The target is an RCK N-terminal domain-containing protein from Chloroflexota.

Target sequence: MRILIFGSYNIKLFSHVFDFDDHDVFLLLSKDEKSRYNNLIEKCESNFFNFSNFSDIDFSEFDKFDLFIVSSGNDSVNSLFIHRLDQIYPDHRKIVFIKDSQFAELQRDFGFNVVSSDEILRENIIDILGGLIDE

Starting minibinder: SSSEKKEKRFKEFAKPLEEQAKKAENKEEFKKDVRLMLDRMLKHKLFQDPKLRKEVEEFKKKFLS

Folding the sequences together gives this model.
């Protein structure tokens, strides 16, 4: 597959879900993310942006991708990116990471595939702590 | 109250957008993109709370106009 990953949040976890070498992985990273992931950046085609130039990102070049993974670690930036993608590529496969559970549900109601760390944590607390209290 | 918690959540959510609206090189295009996203979000049932809607509209006036 041809895969665009926007941001580096959870990127090491993605390398446990699929082998980056089995796909055409393109990394779109902020300038601040460059130094954290040098070894992964060397393995993948990458481009860097300054968030002050977010509007200059050329979304017209993205038609070729089969999957978009939107994971900058910032809920509003990720929401902006996925909504811009949806305007241009409504039928392309996309997943977005939204930490806040209420905003995650909102984005899911737009039809996006959404992963929320706060939802997962809440479910785990209810299951484990709730079980211990009921004992 | 739950309205106060929703307003706080929106303020935290919007803070990176506020910062970028001030320093983006192409500020008007950035503001247009954010307005379009927020206008879609305002149609959602989460934003039926009048205080939250007012907070979003104030953000748009202050930082996106």
């Amino acid at each position: 597959m041809r895969i665009l990953i926007f941001g580096s949040y959870n990127i090491k976890l993605f390398s446990h879900v699929f082998d980056f070498d089995d796909h055409d992985v393109f990394l779109l990273l902020s300038k601040d993310e460059k130094s954290r992931y040098n070894n992964l950046i060397e393995k993948c085609e990458s481009n860097f942006f300054n968030f002050s130039n977010f509007s200059d990102i050329d979304f017209s070049e993205f038609d070729k991708f089969d999957l978009f993974i939107v994971s900058s670690g910032n809920d509003s930036v990720n929401s902006l990116f996925i909504h811009r993608l949806d305007q241009i590529y409504p039928d392309h496969r996309k997943i977005v990471f939204i930490k806040d559970s209420q905003f995650a549900e909102l984005q899911r109601d737009f039809g996006f595939n959404v992963v929320s760390s706060d939802e997962i944590l809440r479910e785990n607390i209810i299951d484990i702590l709730g079980g211990l209290i009921d004992e | 109250s739950s309205s106060e918690k929703k307003e706080k959540r929106f303020k935290e959510f919007a803070k990176p957008l506020e910062e970028q609206a001030k320093k983006a090189e192409n500020k008007e295009e950035f503001k247009k993109d954010v307005r379009l996203m927020l206008d879609r979000m305002l149609k959602h049932k989460l934003f039926q709370d009048p205080k939250l809607r007012k907070e979003v509209e104030e953000f748009k006036k202050k930082f996106l106009s």

Every structure and every effect on binding described here is computed rather than measured.

If the binder took the substitution Leu46Lys, in a loop where leucine touches the target's Leu106, would binding suffer? Yes, it is predicted to suffer badly, so the starting design remains the parent sequence. Lysine forms a salt bridge with target Asp109 but leaves Leu106. An exposed charge pair probably cannot repay the loss of a nonpolar side chain here.

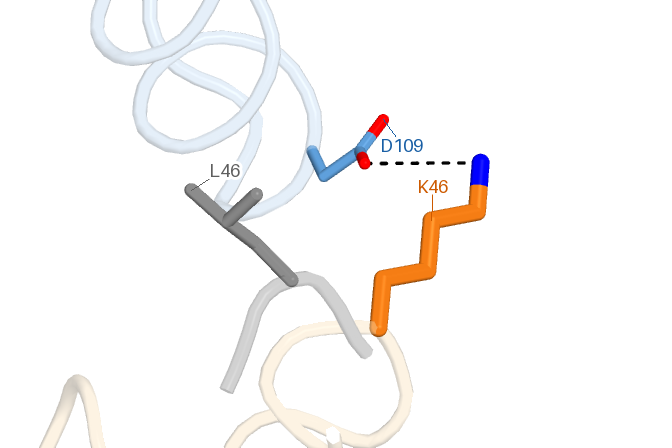
Leu46Lys near target Asp109, with the old binder overlaid on the new pose, the old side chain gray, the new one orange and target residues blue. Throughout, dashed lines are the polar contacts of just the one model drawn; the discussion ignores those that don't recur across predictions.

Binder Phe13, in the first helix, rests against target Asp75, Ser76, Ser79 and Phe103, while loop residue His44 meets target Leu106 and hydrogen-bonds to Asp109. Should Phe13Val + His44Phe be kept or cut? Cut: predicted binding is far worse. No reliable bound arrangement emerges. Valine offers less surface and phenylalanine lacks histidine's hydrogen bonding, so either could be responsible.

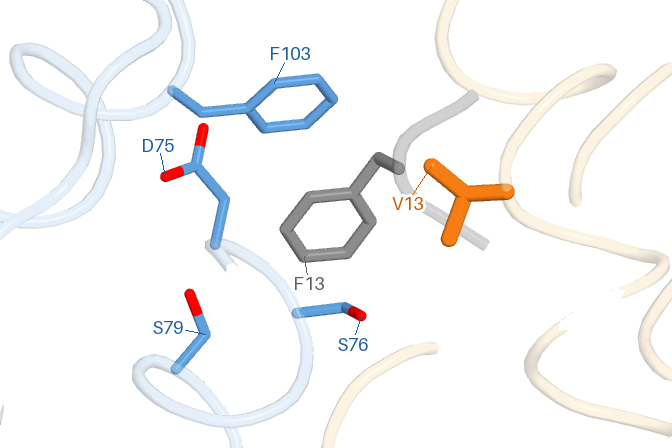
Phe13Val overlaid on the parent's pose, by target Asp75, Ser76, Ser79 and Phe103.

After Asp33Ser + His44Tyr, which replaces the second helix's salt-bridge partner for target Arg84 and the histidine bonded to target Asp109, does binding go down? Yes, the prediction drops steeply, and the pair is discarded. Serine only grazes target Leu80 and Arg84. Tyrosine touches target Leu106, Asp109 and Phe110 without the hydrogen bond, suggesting that extra ring contact cannot cover both polar losses.

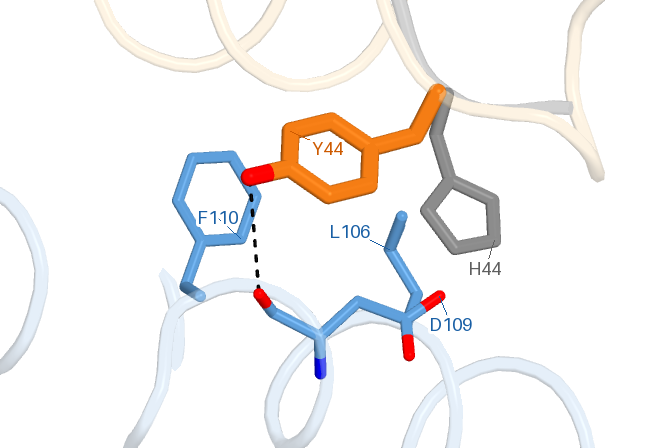
His44Tyr beside target Leu106, Asp109 and Phe110.

Binder Leu36, in the second helix, just brushes target Gln87, and Leu46 touches target Leu106. Would Leu36Tyr + Leu46Ile help or hurt? Neither, according to the prediction, so the parent sequence stays. Tyrosine settles against Gln87 and isoleucine keeps the Leu106 contact. Set beside the lysine result, this suggests that greasiness matters more than exact shape at position 46.

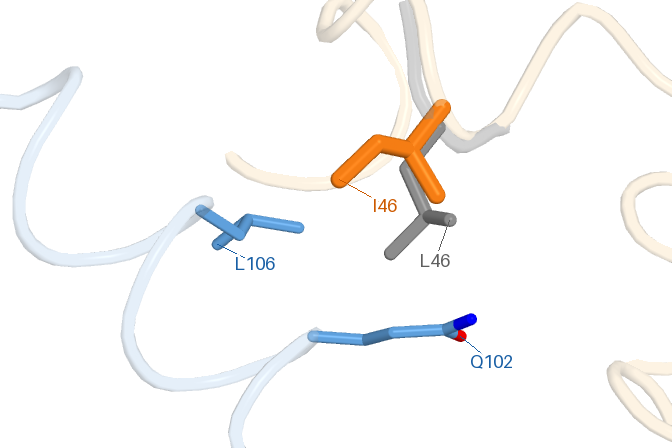
Leu46Ile with target Gln102 and Leu106.

How does Lys45Glu, at a loop position that only skims target Asp109, alter the way the binder recognises the target? Computed recognition is about the same, and the substitution is left behind. Glutamate makes no lasting contact, so the position probably faces solvent enough to tolerate a reversed charge.

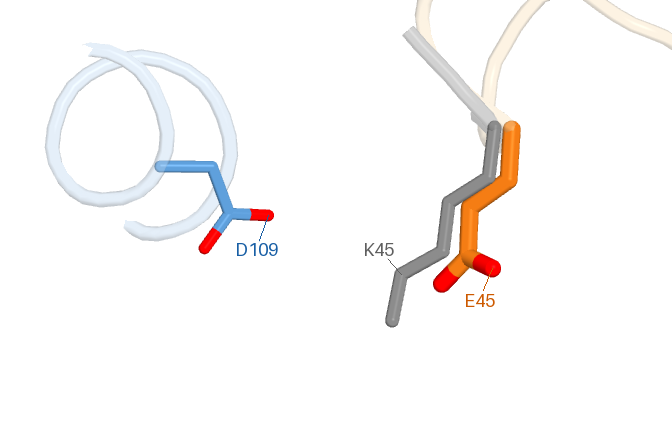
Lys45Glu near target Asp109.

Does Phe13Ala, removing the ring that lies against target Asp75, Ser76, Ser79 and Phe103, hurt binding? Yes, it is predicted to hurt greatly and is set aside. Alanine touches only Phe103, and the binder shifts. Its Arg9 trades a salt bridge with target Asp100 for one with Asp109, and its Pro16 leaves target Asn74. In this sequence, the new contacts apparently do not compensate.

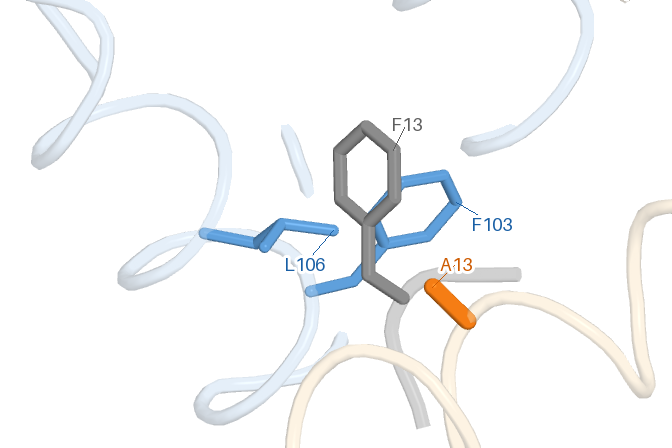
Phe13Ala by target Phe103 and Leu106, with the old binder overlaid on the new pose.

Binder Pro16, in the first helix, touches target Asn74, and loop residue Ala24 lightly meets target Ser52. If Pro16Val + Ala24Arg were made, would binding suffer? Yes, severely in the prediction, so neither is retained. The variant has no dependable placement. Losing proline may reshape the helix, or arginine may crowd the target's loop.

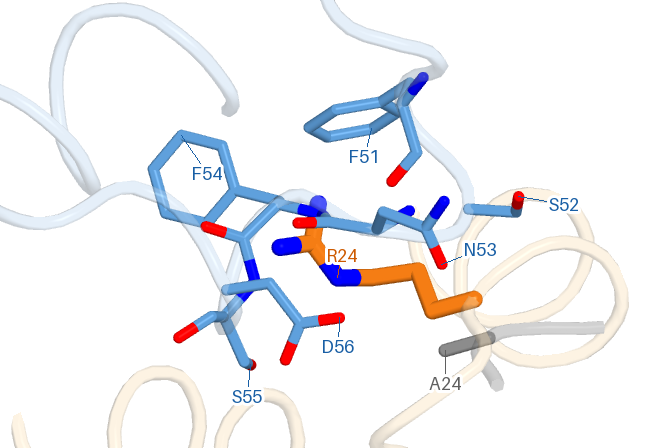
Ala24Arg overlaid on the parent's pose, beside target Phe51 through Asp56.

What is the call on Phe13Glu, which replaces the ring beside target Asp75, Ser76, Ser79 and Phe103: keep, cut or indifferent? Cut, as modelled binding worsens sharply. No convincing complex forms. A carboxylate is probably costly to bury against Phe103, especially with acidic Asp75 nearby.

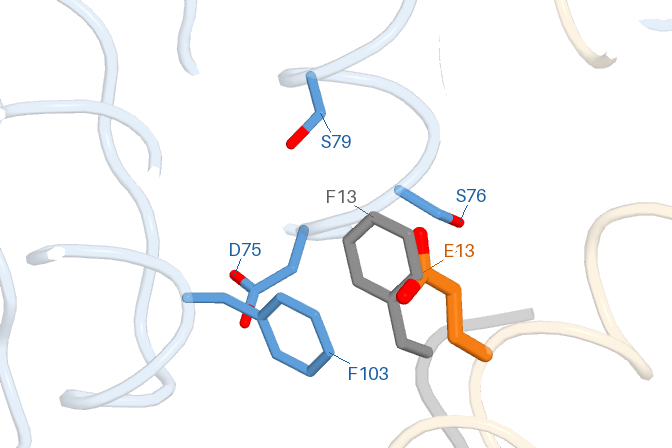
Phe13Glu overlaid on the parent's pose, by target Asp75, Ser76, Ser79 and Phe103.

Binder Glu12, in the first helix, has no regular target partner, while loop residue Phe47 touches target Leu106. After Glu12Ala + Phe47Tyr, does binding go down? No, it is predicted to go up, and this becomes the parent sequence. Alanine makes no lasting contact either, tyrosine stays against Leu106, and binder Leu46 moves to target Gln102. These contacts do not explain the gain, though shedding an acid near an acidic surface might help.

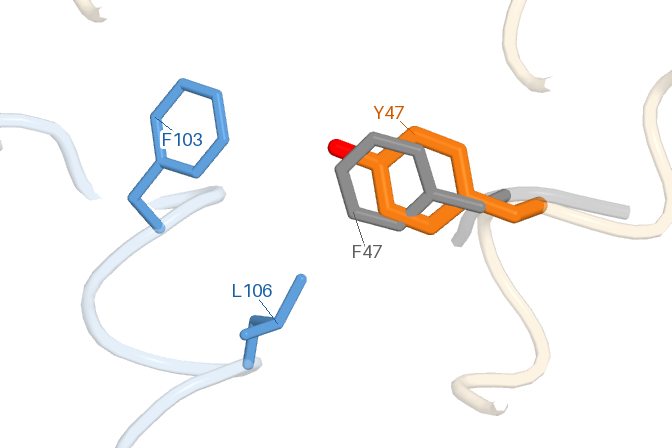
Phe47Tyr with target Phe103 and Leu106.

Binder Glu25, between the helices, bonds backbone to backbone with target Ser52 and touches Asn53, close to the like-charged Asp56. Phe30, in the second helix, contacts target Leu80. Would Glu25Gln + Phe30Trp help or hurt? Hurt, the prediction says, so both are dropped. Glutamine loses steady contact, and tryptophan only skims target Phe54, Ser55 and Leu80. The larger ring may fit poorly, or the loop may need its glutamate.

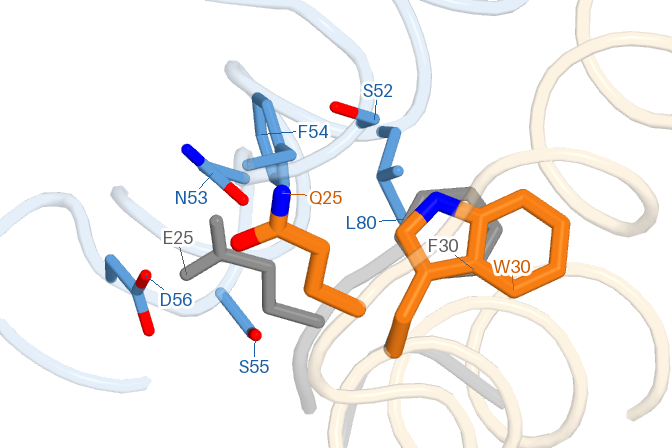
Glu25Gln + Phe30Trp with target Ser52 through Asp56 and Leu80.

Binder Met37, in the second helix, reaches target Ser79, Leu80 and His83, and Tyr47 lies against target Leu106. How does Met37Thr + Tyr47Arg alter recognition? Predicted recognition becomes much worse, and the parent sequence stands. Threonine keeps Leu80 and His83 but misses Ser79, while arginine finds no stable partner. Both remove hydrophobic coverage, a plausible shared cause.

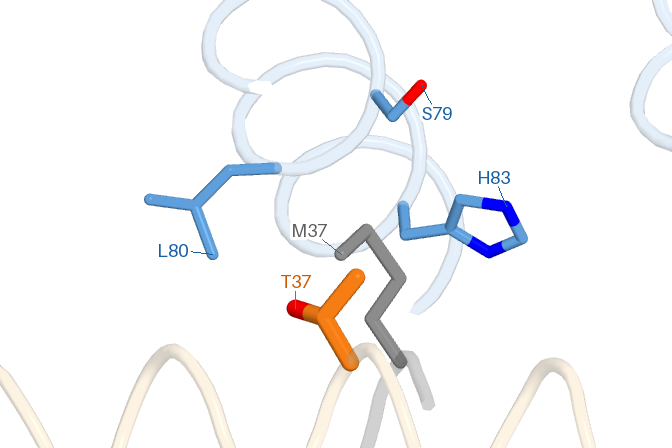
Met37Thr beside target Ser79, Leu80 and His83.

Does Arg9Asp, where the first helix makes a salt bridge with target Asp100 and touches Gln102, hurt binding? Yes, predicted binding weakens, and arginine stays. Aspartate merely brushes target Gln102 and Phe103. It is shorter and oppositely charged, which probably suits this acidic neighbourhood poorly.

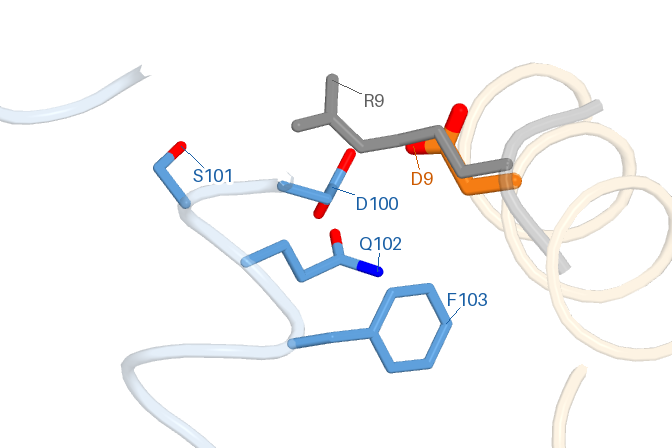
Arg9Asp with target Asp100, Ser101, Gln102 and Phe103.

The parent sequence now carries Ala12 and Tyr47, and its Phe13 still meets target Asp75, Ser76, Ser79 and Phe103. If Phe13Ala were made here, would binding suffer? No, it is predicted to improve, giving a new parent sequence. Alanine again touches only Phe103 and the pose shifts, with binder Lys6, Lys8 and Arg9 gaining contacts with target Asp109, Gln102 and Glu105, respectively. The reversal from the earlier round suggests that Ala12, Tyr47 or both make a shifted fit worthwhile.

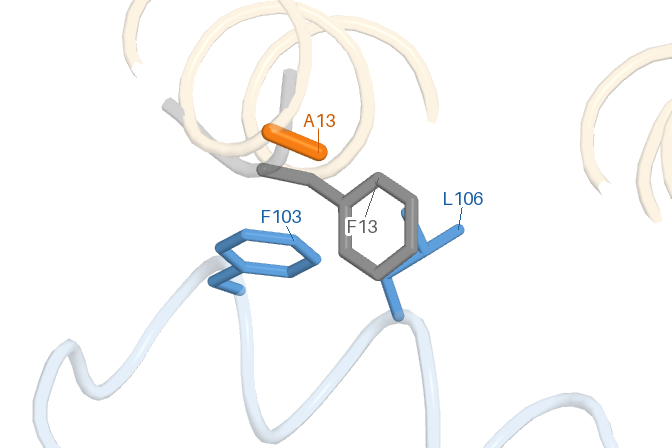
Phe13Ala near target Phe103 and Leu106, with the old binder overlaid on the new pose.

In the second helix, binder Leu36 now touches target Arg84 and Gln87, and Met41 covers target Leu106 and Phe110. Is Leu36Ile + Met41Phe one to keep or cut? Cut, since computed binding declines. Isoleucine loses Gln87, as does the hydrogen bond from binder Arg40, while phenylalanine adds target His83. The stiffer side chains may disturb the fit despite that added contact.

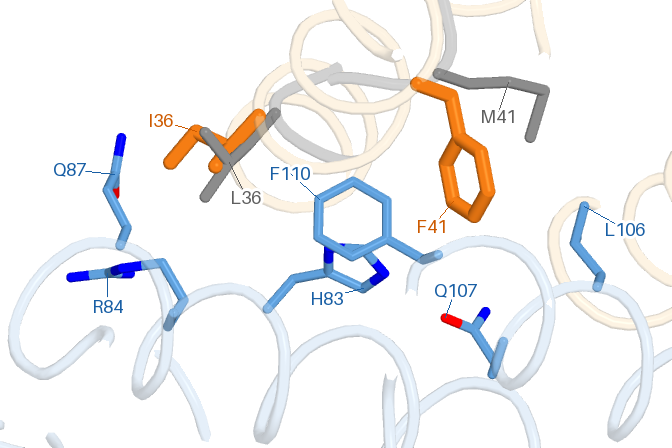
Leu36Ile + Met41Phe with target His83, Arg84, Gln87, Leu106, Gln107 and Phe110.

After Phe30Thr + Met41Asp, at the binder residues facing target Leu80 and the Leu106 and Phe110 patch, does binding go down? Yes, the prediction falls a long way, and the pair is rejected. No trustworthy pose is found. Short polar side chains probably leave both greasy patches poorly covered, though their separate effects are unknown.

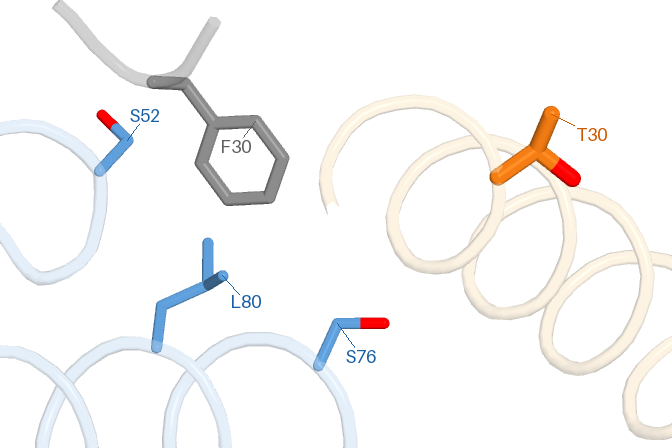
Phe30Thr overlaid on the parent's pose, by target Ser52, Ser76 and Leu80.

Binder Ala12 now touches target Gln102, and Glu25 hydrogen-bonds to target Asn50 and, through backbone, to Ser52. Would Ala12Ser + Glu25Tyr help or hurt? It is expected to hurt and is not carried forward. Serine keeps Gln102 and gains a hydrogen bond to target Asp100, but tyrosine only grazes target Phe51 and Ser52. The lost loop bonds may outweigh that gain.

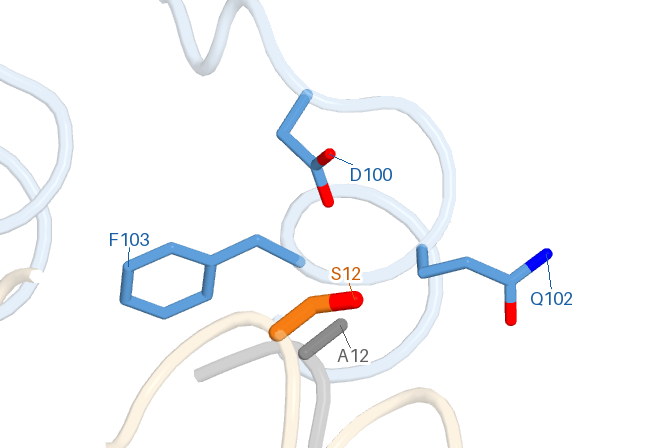
Ala12Ser with target Asp100, Gln102 and Phe103.

Binder Pro16 now touches target Phe103 and shares a backbone hydrogen bond with Ser76, while Val34, in the second helix, meets target Leu80. How does Pro16Gln + Val34Ile alter recognition? It is essentially unchanged in the prediction, so the parent sequence stays. Both preserve those contacts, and glutamine adds a hydrogen bond to target Asp75. Small losses elsewhere may offset it.

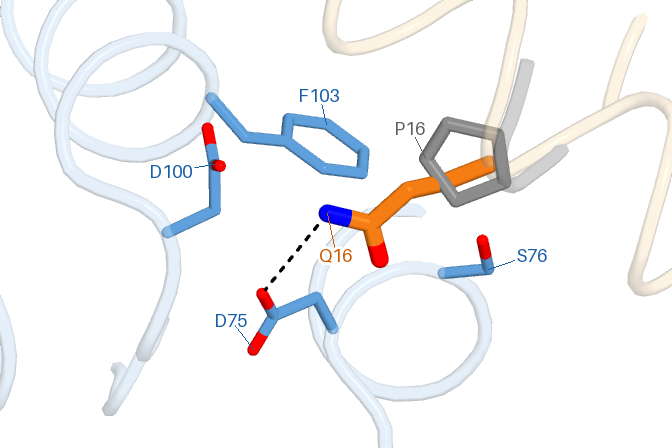
Pro16Gln with target Asp75, Ser76, Asp100 and Phe103.

Does Glu25Phe + Val34Ile, replacing the glutamate bonded to target Asn50 and Ser52 and the valine against target Leu80, hurt binding? Yes, modelled binding worsens, and neither is adopted. Isoleucine retains Leu80, but phenylalanine scarcely meets target Ser52 and Asn53. Since Val34Ile appeared in the preceding neutral pair, the lost bonds at position 25 are the likelier cause.

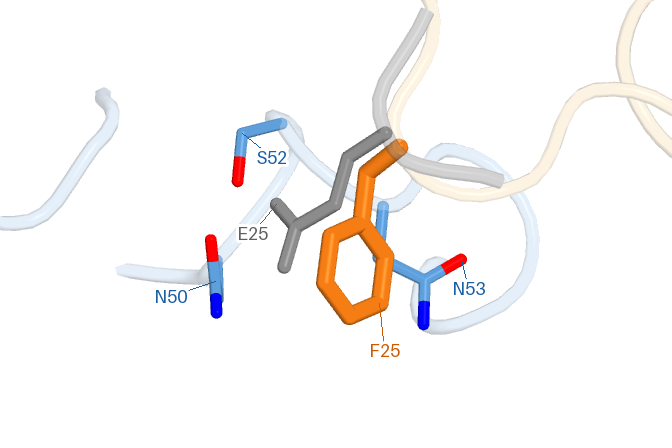
Glu25Phe beside target Asn50, Ser52 and Asn53.

Binder Glu29, in the second helix, touches target Ser55, while His44 bonds to the backbone of target Asp109 and contacts Phe110. If Glu29Ala + His44Asn were made, would binding suffer? No, it is predicted to improve, and both are kept. Alanine retains Ser55, asparagine keeps the backbone bond without touching Phe110, and binder Glu25 engages target Ser52 more fully. Less negative charge near target Asp56 may help, but neither substitution can be credited alone.

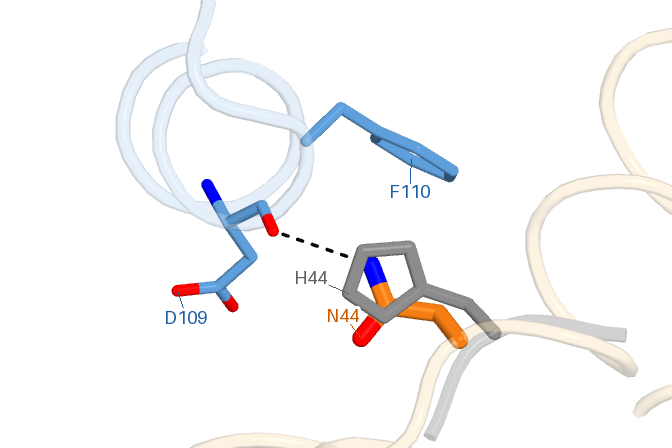
His44Asn with target Asp109 and Phe110.

That variant is the best overall. It carries Glu12Ala + Phe13Ala + Glu29Ala + His44Asn + Phe47Tyr, has a confidently modelled interface, and is predicted to bind far better than the start.

Final sequence: SSSEKKEKRFKAAAKPLEEQAKKAENKEAFKKDVRLMLDRMLKNKLYQDPKLRKEVEEFKKKFLS

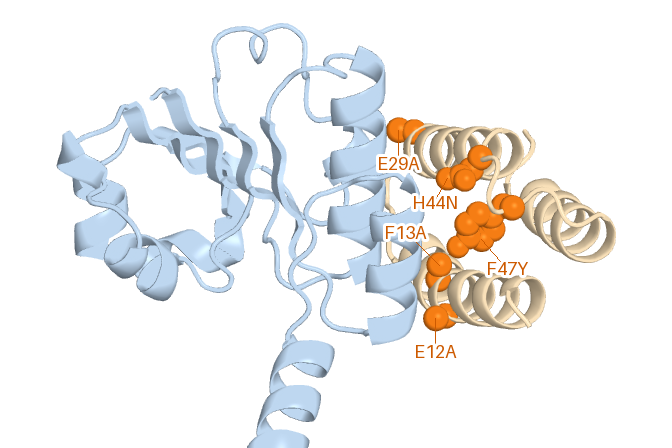
The final complex, with the target pale blue, the binder pale orange and the side chains changed from the start as orange spheres.

The predictions favor a hydrophobic centre: binder Leu17, Phe30, Val34 and Met37 around target Leu80, Met41 against target Leu106 and Phe110, an aromatic residue at binder position 47 beside Leu106, and a nonpolar one at 46. Against target Phe103, alanine at binder position 13 is favored with Ala12 and Tyr47 present, but phenylalanine without them.

Around that centre, they favor complementary charges, with binder Arg9, Asp33 and Arg40 facing target Asp109, Arg84 and Asp86, respectively. Binder Glu25 holds the target loop at Ser52 and Asn53, and a compact polar residue at binder position 44 bonds to the backbone of target Asp109.

The predictions argue against acids at binder positions 9 and 13 and lysine at 46. Less certainly, because the substitutions came in pairs, they also disfavor aromatic rings at 25, phenylalanine or tyrosine at 44, and short polar residues in the hydrophobic centre.